Student: The target is a Cyanovirin-N domain-containing protein from Trichoderma: MAFSQTAQDFRLDGSLLVATVATEAGDWVESVLDINEYIGNNDGFFEFGGSGIFDSVDVESWRLEGPLLITSLYRLDGSLAEEQVINLDDYIGNQDGVLVFNY

The starting nanobody is: EVQLVESGGGLVQAGDSLRLSCTASGRTSGSNFVAWFRQAPGKEREFVSVITRLLGRTDYADSVRGRFSISADSAKNTVYLQMNSLKPEDTAVYYCAVGRRFSSDYEKAGSYMDHWGQGTQVTVSS

Modelled complex:
Amino acid sequence: MAFSQTAQDFRLDGSLLVATVATEAGDWVESVLDINEYIGNNDGFFEFGGSGIFDSVDVESWRLEGPLLITSLYRLDGSLAEEQVINLDDYIGNQDGVLVFNY
Amino acid sequence: EVQLVESGGGLVQAGDSLRLSCTASGRTSGSNFVAWFRQAPGKEREFVSVITRLLGRTDYADSVRGRFSISADSAKNTVYLQMNSLKPEDTAVYYCAVGRRFSSDYEKAGSYMDHWGQGTQVTVSS
């Protein structure tokens, strides 16, 4: 479920997605999801079901544009791949004020 | 299941300090928010302080700001509330609670906590 559709705001803090989201009761709560638990780096490409992606990103490129996660990833050989994009709304939902990852 | 045990309460004099501990056991994955609440006789339970486990961010109710300090020791799975310059108005049962989400509307904060400790009594005599 698309988490951003029920969010007032959200941001990255390191590997963490920090969001203010609506509960089923209509209250606004903070919830945090650690992207490192769900996404890794496969030789310069996003790896769903992997882990630890933030350990091998170009930190200056690591950002959100709306729900889009954008970054360059280091390849196994140490070279930097071109920027890649995933839409976090395809994978992250809001269950009663709790961010949950599904893929 | 998460279990929370508070300790460190007691009887002290106004102006004294006291340190409360909240030790968690069981699965704490996803429980980023650890908060202290208190309930004085004849009053509703109220928010005291919160810390986030992942980022270490803290906040306090206005009535305790500058006197109380919340901290965590992740190796011991323990959160502390250092209470300085205690006043008779601080007399209450103090509860720790953990949650996966947290409302900054502090009147609602308790309703979003997932697990609660049994509480520890703090009594401050004048």

Tutor: All structures and binding outcomes here are computed predictions, not measurements.

Student: The first variant is K108N, numbering each chain sequentially. The binder's Lys108, in CDR3, rests against the target's Asp27 and forms a salt bridge with it. What happens?

Tutor: The edit is predicted to be damaging. Asn108 hardly reaches Asp27, so the lost charge pair is the likely cost. The starting design remains the template, our best design so far.

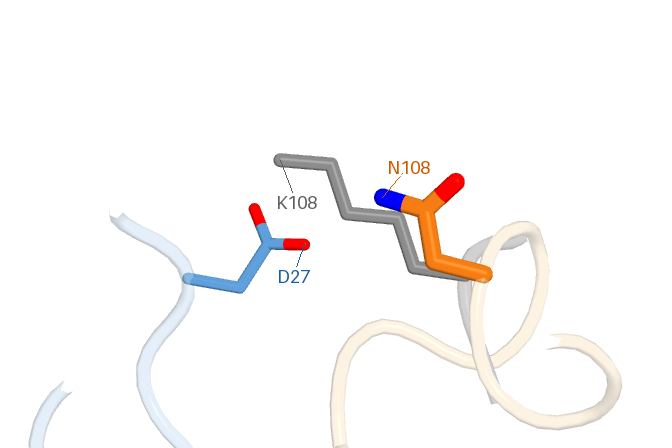
K108N beside the target's Asp27, with the old side chain gray, the new one orange and target residues blue. Throughout, dashed lines are the polar contacts of just the one model drawn; the discussion ignores those that don't recur across predictions.

Student: What about N32Y in CDR1? The binder's Asn32 only grazes the target's Val32.

Tutor: The predicted effect is positive, and this becomes the template. Tyr32 lies against Val32 and hydrogen-bonds to the target's Glu37. Its ring probably covers the nonpolar valine better than a small amide can.

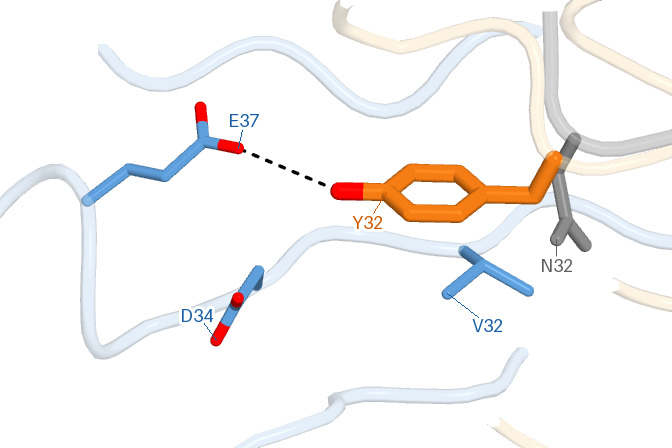
N32Y with the target's Val32, Asp34 and Glu37.

Student: Tyr112 in CDR3 hydrogen-bonds to the target's Thr23 and Asp27, and sits against both and Val29. How does Y112L fare?

Tutor: It is predicted to be severely damaging. Leu112 keeps only the Val29 contact, presumably because it lacks both the ring's reach and the hydroxyl.

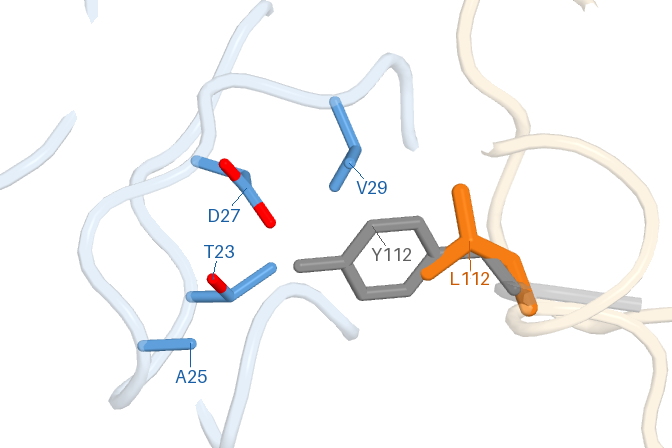
Y112L with the target's Thr23, Ala25, Asp27 and Val29.

Student: And Y112F, at that same tyrosine?

Tutor: The predicted effect is negative, though less so. Phe112 touches Asp27 and Val29 but makes neither hydrogen bond. The two variants suggest that ring and hydroxyl each contribute, and Tyr112 stays.

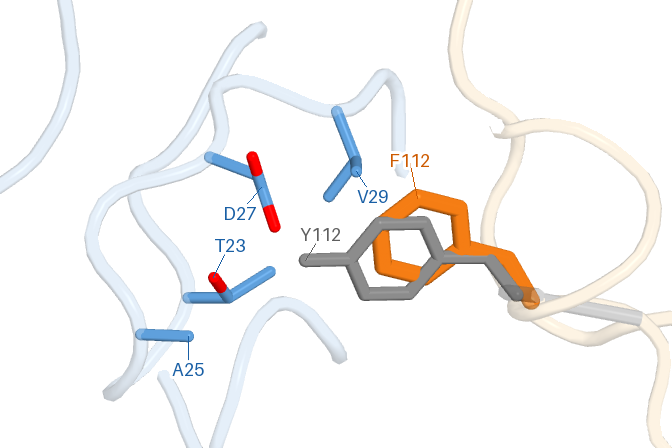
Y112F with the target's Thr23, Ala25, Asp27 and Val29.

Student: Next is L55E+S104W. Leu55 in CDR2 touches the target's Asp13, Leu16 and Val18, while Ser104 in CDR3 has no consistent partner.

Tutor: The pair is predicted to be advantageous, and both edits enter the template. Trp104 hydrogen-bonds to the target's Glu30. Glu55 gives up leucine's packing and sits near Asp13, another negative charge. The tryptophan may outweigh that, but neither edit is tested alone.

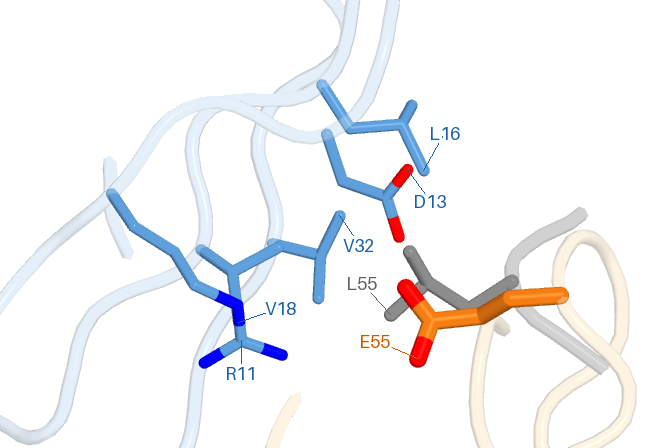
L55E with the target's Arg11, Asp13, Leu16, Val18 and Val32.

Student: Ser103 in CDR3 just brushes the target's Trp28 and Val29. What does S103G do?

Tutor: Its predicted effect is strongly negative. Gly103 brushes the same residues, so contacts don't explain it. Glycine may make the loop too flexible.

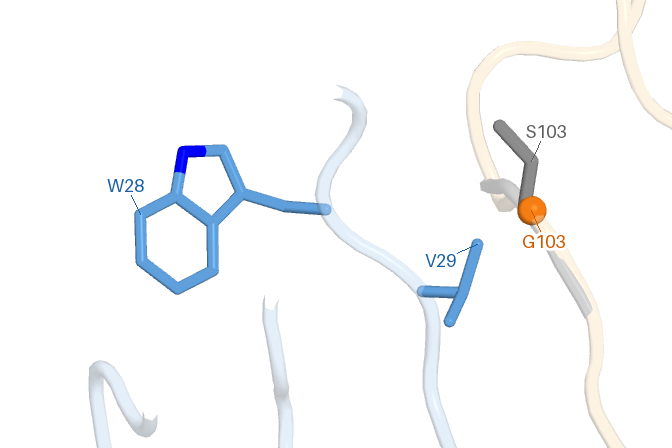
S103G with the target's Trp28 and Val29.

Student: Its neighbour Phe102 makes a backbone-to-backbone hydrogen bond with the target's Glu30. What about F102K?

Tutor: That is predicted to be very damaging. Lys102 keeps the bond and lies against Glu30, but the binder's Trp104 loses its own Glu30 hydrogen bond and settles against the target's Trp28 and Val29. Perhaps the phenyl ring helps shape CDR3.

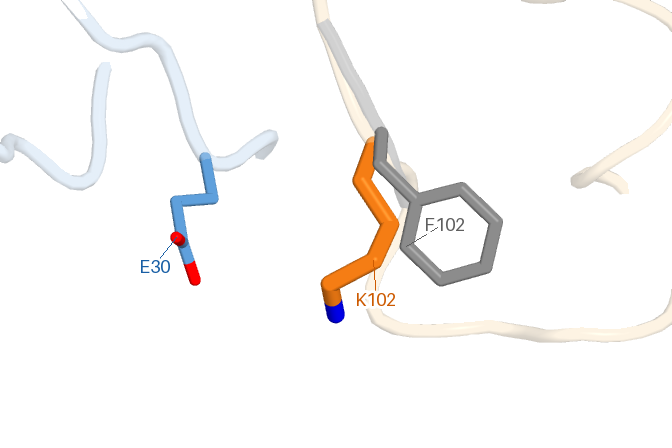
F102K with the target's Glu30.

Student: F102Y+K108R changes that phenylalanine along with the lysine paired with the target's Asp27. What is the result?

Tutor: The predicted effect is negative, so neither edit is kept. Tyr102 retains the backbone bond and Arg108 the salt bridge. The contacts offer no explanation, and either edit could be responsible.

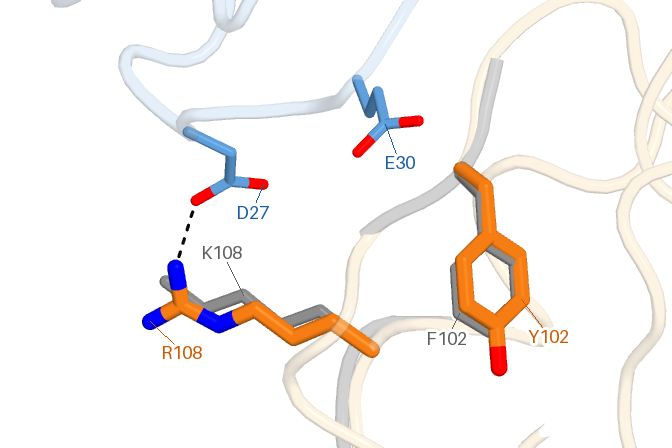
F102Y+K108R with the target's Asp27 and Glu30.

Student: Arg101 in CDR3 lies across the target's Val29, Gly97 and Val98. How does R101H do?

Tutor: It is predicted to be highly damaging. Yet His101 keeps those contacts, adds the target's Ser31 and hydrogen-bonds to the Gly97 backbone. Arginine's length and charge may matter, since it can reach the target's Asp96, as in the starting design.

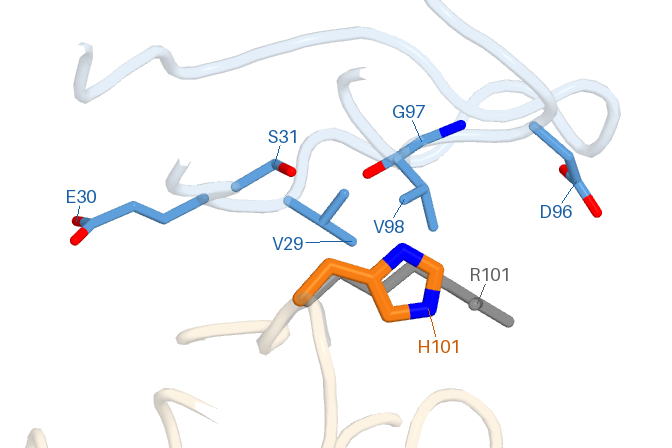
R101H with the target's Val29, Ser31, Asp96, Gly97 and Val98.

Student: What of E55Q? The template's Glu55 sits near the like-charged Asp13 of the target.

Tutor: It is predicted to be tolerated, with no real gain, so Glu55 stays. Gln55 removes the charge and touches the target's Leu16, which suggests that the repulsion costs little.

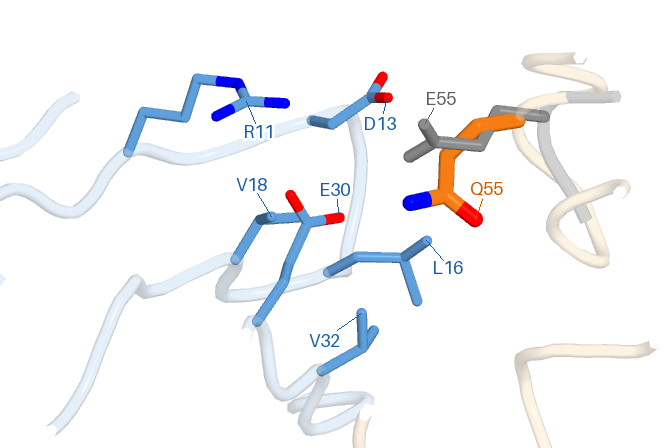
E55Q with the target's Arg11, Asp13, Leu16 and Val18.

Student: And Y32I, where the binder's tyrosine leans on the target's Val32?

Tutor: The predicted effect is neutral, and the template keeps Tyr32. Ile32 also covers Val32. Nonpolar contact seems to be what counts, especially as the tyrosine's earlier Glu37 bond is absent from this template.

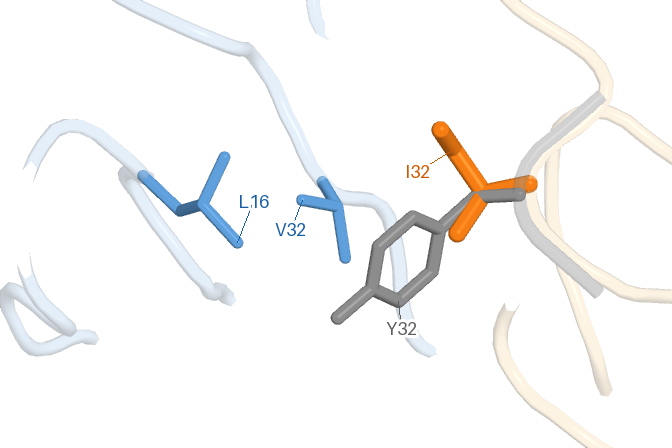
Y32I with the target's Leu16 and Val32.

Student: Leu54 in CDR2 touches the target's Leu16. What happens with L54W?

Tutor: This edit is predicted to be advantageous and joins the template. Trp54 spreads over the target's Asp13, Leu16, Val18, Glu30 and Val32, and hydrogen-bonds to Asp13. The binder's Glu55 also gains a salt bridge with the target's Arg11. A broad indole with one NH donor plausibly suits this nonpolar strand surface edged with acids.

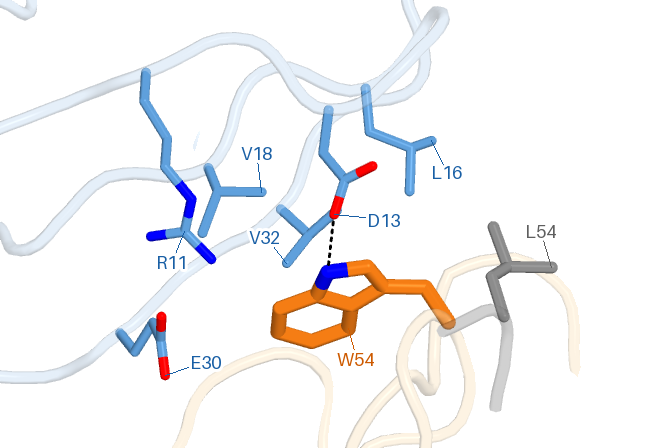
L54W with the target's Arg11, Asp13, Leu16, Val18, Glu30 and Val32.

Student: The binder's Lys108 still pairs with the target's Asp27. How about K108D?

Tutor: The predicted effect is negative. Asp108 puts a like charge beside Asp27, probably turning attraction into repulsion. As with asparagine, the salt bridge is gone.

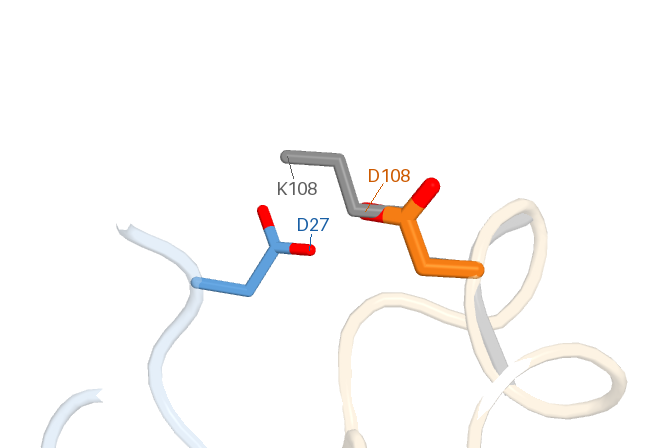
K108D with the target's Asp27.

Student: Arg57 in CDR2 forms a salt bridge with the target's Glu30 but also lies near its Arg11. What does R57E do?

Tutor: The reversal is predicted to be tolerated, with little change, and Arg57 stays. Glu57 finds no lasting partner. Losing an attraction and a repulsion together may roughly cancel out.

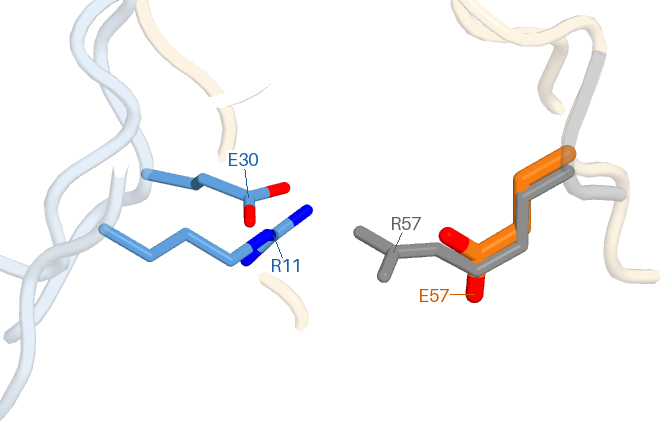
R57E with the target's Arg11 and Glu30.

Student: And S29N? Ser29 in CDR1 makes only glancing contact with the target's Glu37.

Tutor: The prediction is essentially unchanged, so the template stands. Asn29 has no stable contact, suggesting a peripheral position.

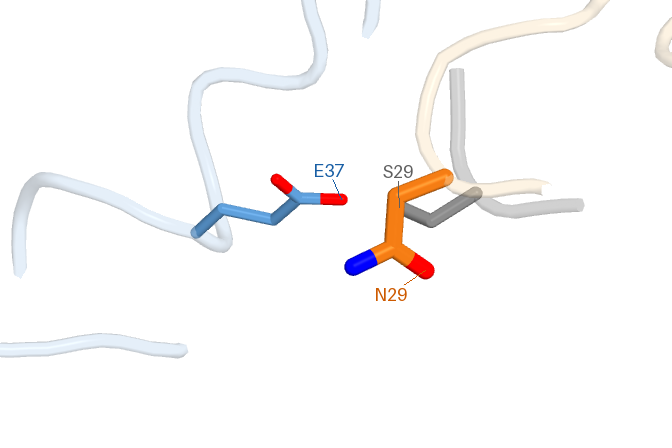
S29N with the target's Glu37.

Student: Now F33D+R101K. Phe33 in CDR1 rests on the target's Glu30 and Val32. The binder's Arg101 covers Val29, Gly97 and Val98, and here holds Asp96 through a salt bridge and a hydrogen bond to its backbone.

Tutor: The predicted effect is strongly negative. The binder cannot be placed reliably, so new contacts are unknown. Asp33 might repel Glu30, and lysine might not reproduce arginine's bonds, but their shares cannot be separated.

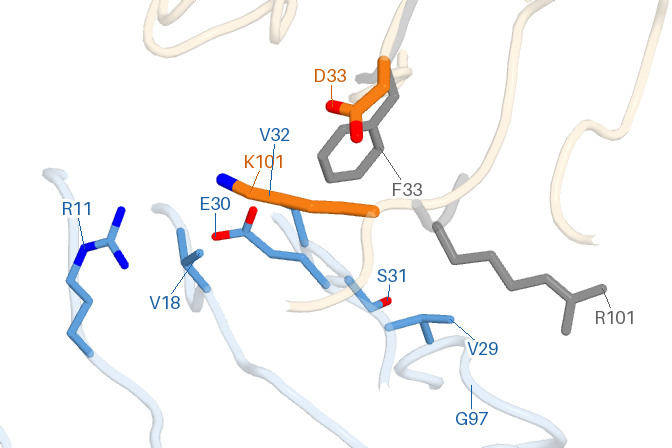
F33D+R101K laid onto the template's pose, with the target's Val29, Glu30, Ser31, Val32 and Gly97.

Student: What about Y32N+W54G? The binder's Tyr32 now touches the target's Leu16 and Val32, while Trp54 spans the patch around them and bonds to Asp13.

Tutor: Together they are predicted to be damaging. Asn32 still touches Val32 and hydrogen-bonds to its backbone, but Gly54 scarcely reaches Asp13 and Leu16. Lost nonpolar coverage is the likely cause, in line with the earlier single edits at both positions.

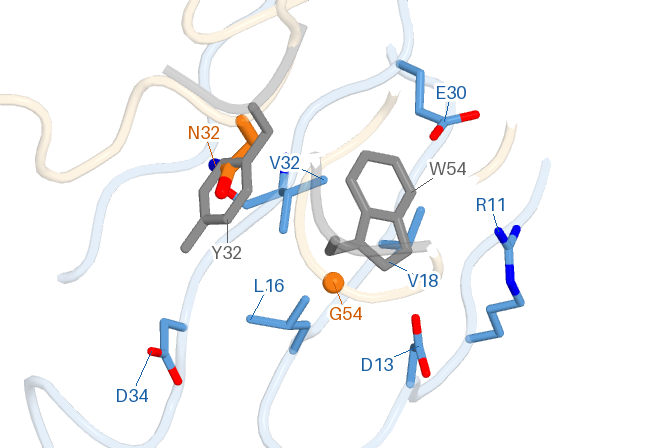
Y32N+W54G with the target's Asp13, Leu16, Val18, Glu30 and Val32.

Student: And Y32F+F33M, changing that tyrosine and the phenylalanine on the target's Glu30 and Val32?

Tutor: Here the predicted effect is negative. Phe32 keeps the tyrosine's contacts, whereas Met33 has no persistent hold on the target. That points toward the lost ring at binder position 33, though no variant isolates it.

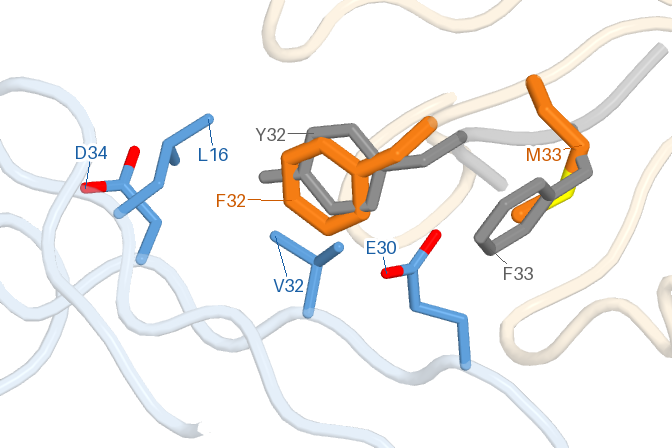
Y32F+F33M with the target's Leu16, Glu30, Val32 and Asp34.

Student: Which design comes out best overall?

Tutor: The template carrying N32Y+L54W+L55E+S104W. It is predicted to be far better than the start, and its interface is modelled with confidence.

Its sequence is: EVQLVESGGGLVQAGDSLRLSCTASGRTSGSYFVAWFRQAPGKEREFVSVITRWEGRTDYADSVRGRFSISADSAKNTVYLQMNSLKPEDTAVYYCAVGRRFSWDYEKAGSYMDHWGQGTQVTVSS

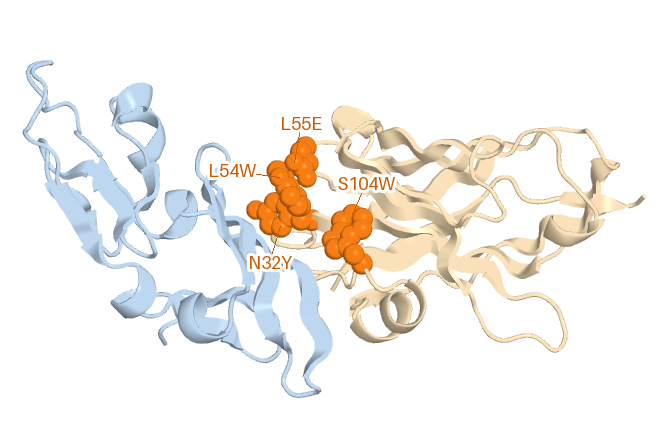
The final complex, with the target pale blue, the binder pale orange and side chains that differ from the start as orange spheres.

Student: So what does this target want from a binder?

Tutor: The predictions favor broad nonpolar cover of the target's Leu16, Val18 and Val32. On the binder, that means tryptophan at 54, which also bonds to Asp13, tyrosine or isoleucine at 32, and probably phenylalanine at 33.

In CDR3 they favor positive charges and hydrogen-bond donors facing the target's acids: Arg101 at Asp96, Lys108 at Asp27, and Tyr112 at Asp27 and neighbouring Thr23. Trp104 at Glu30 fits this pattern, though its benefit is seen only together with Glu55. The binder's Phe102 and Ser103 are best retained, possibly for loop shape, while its positions 29, 55 and 57 show some latitude.

They disfavor removing or reversing the charge at 108, stripping the hydroxyl or ring from 112, and placing histidine at 101, lysine at 102 or glycine at 103.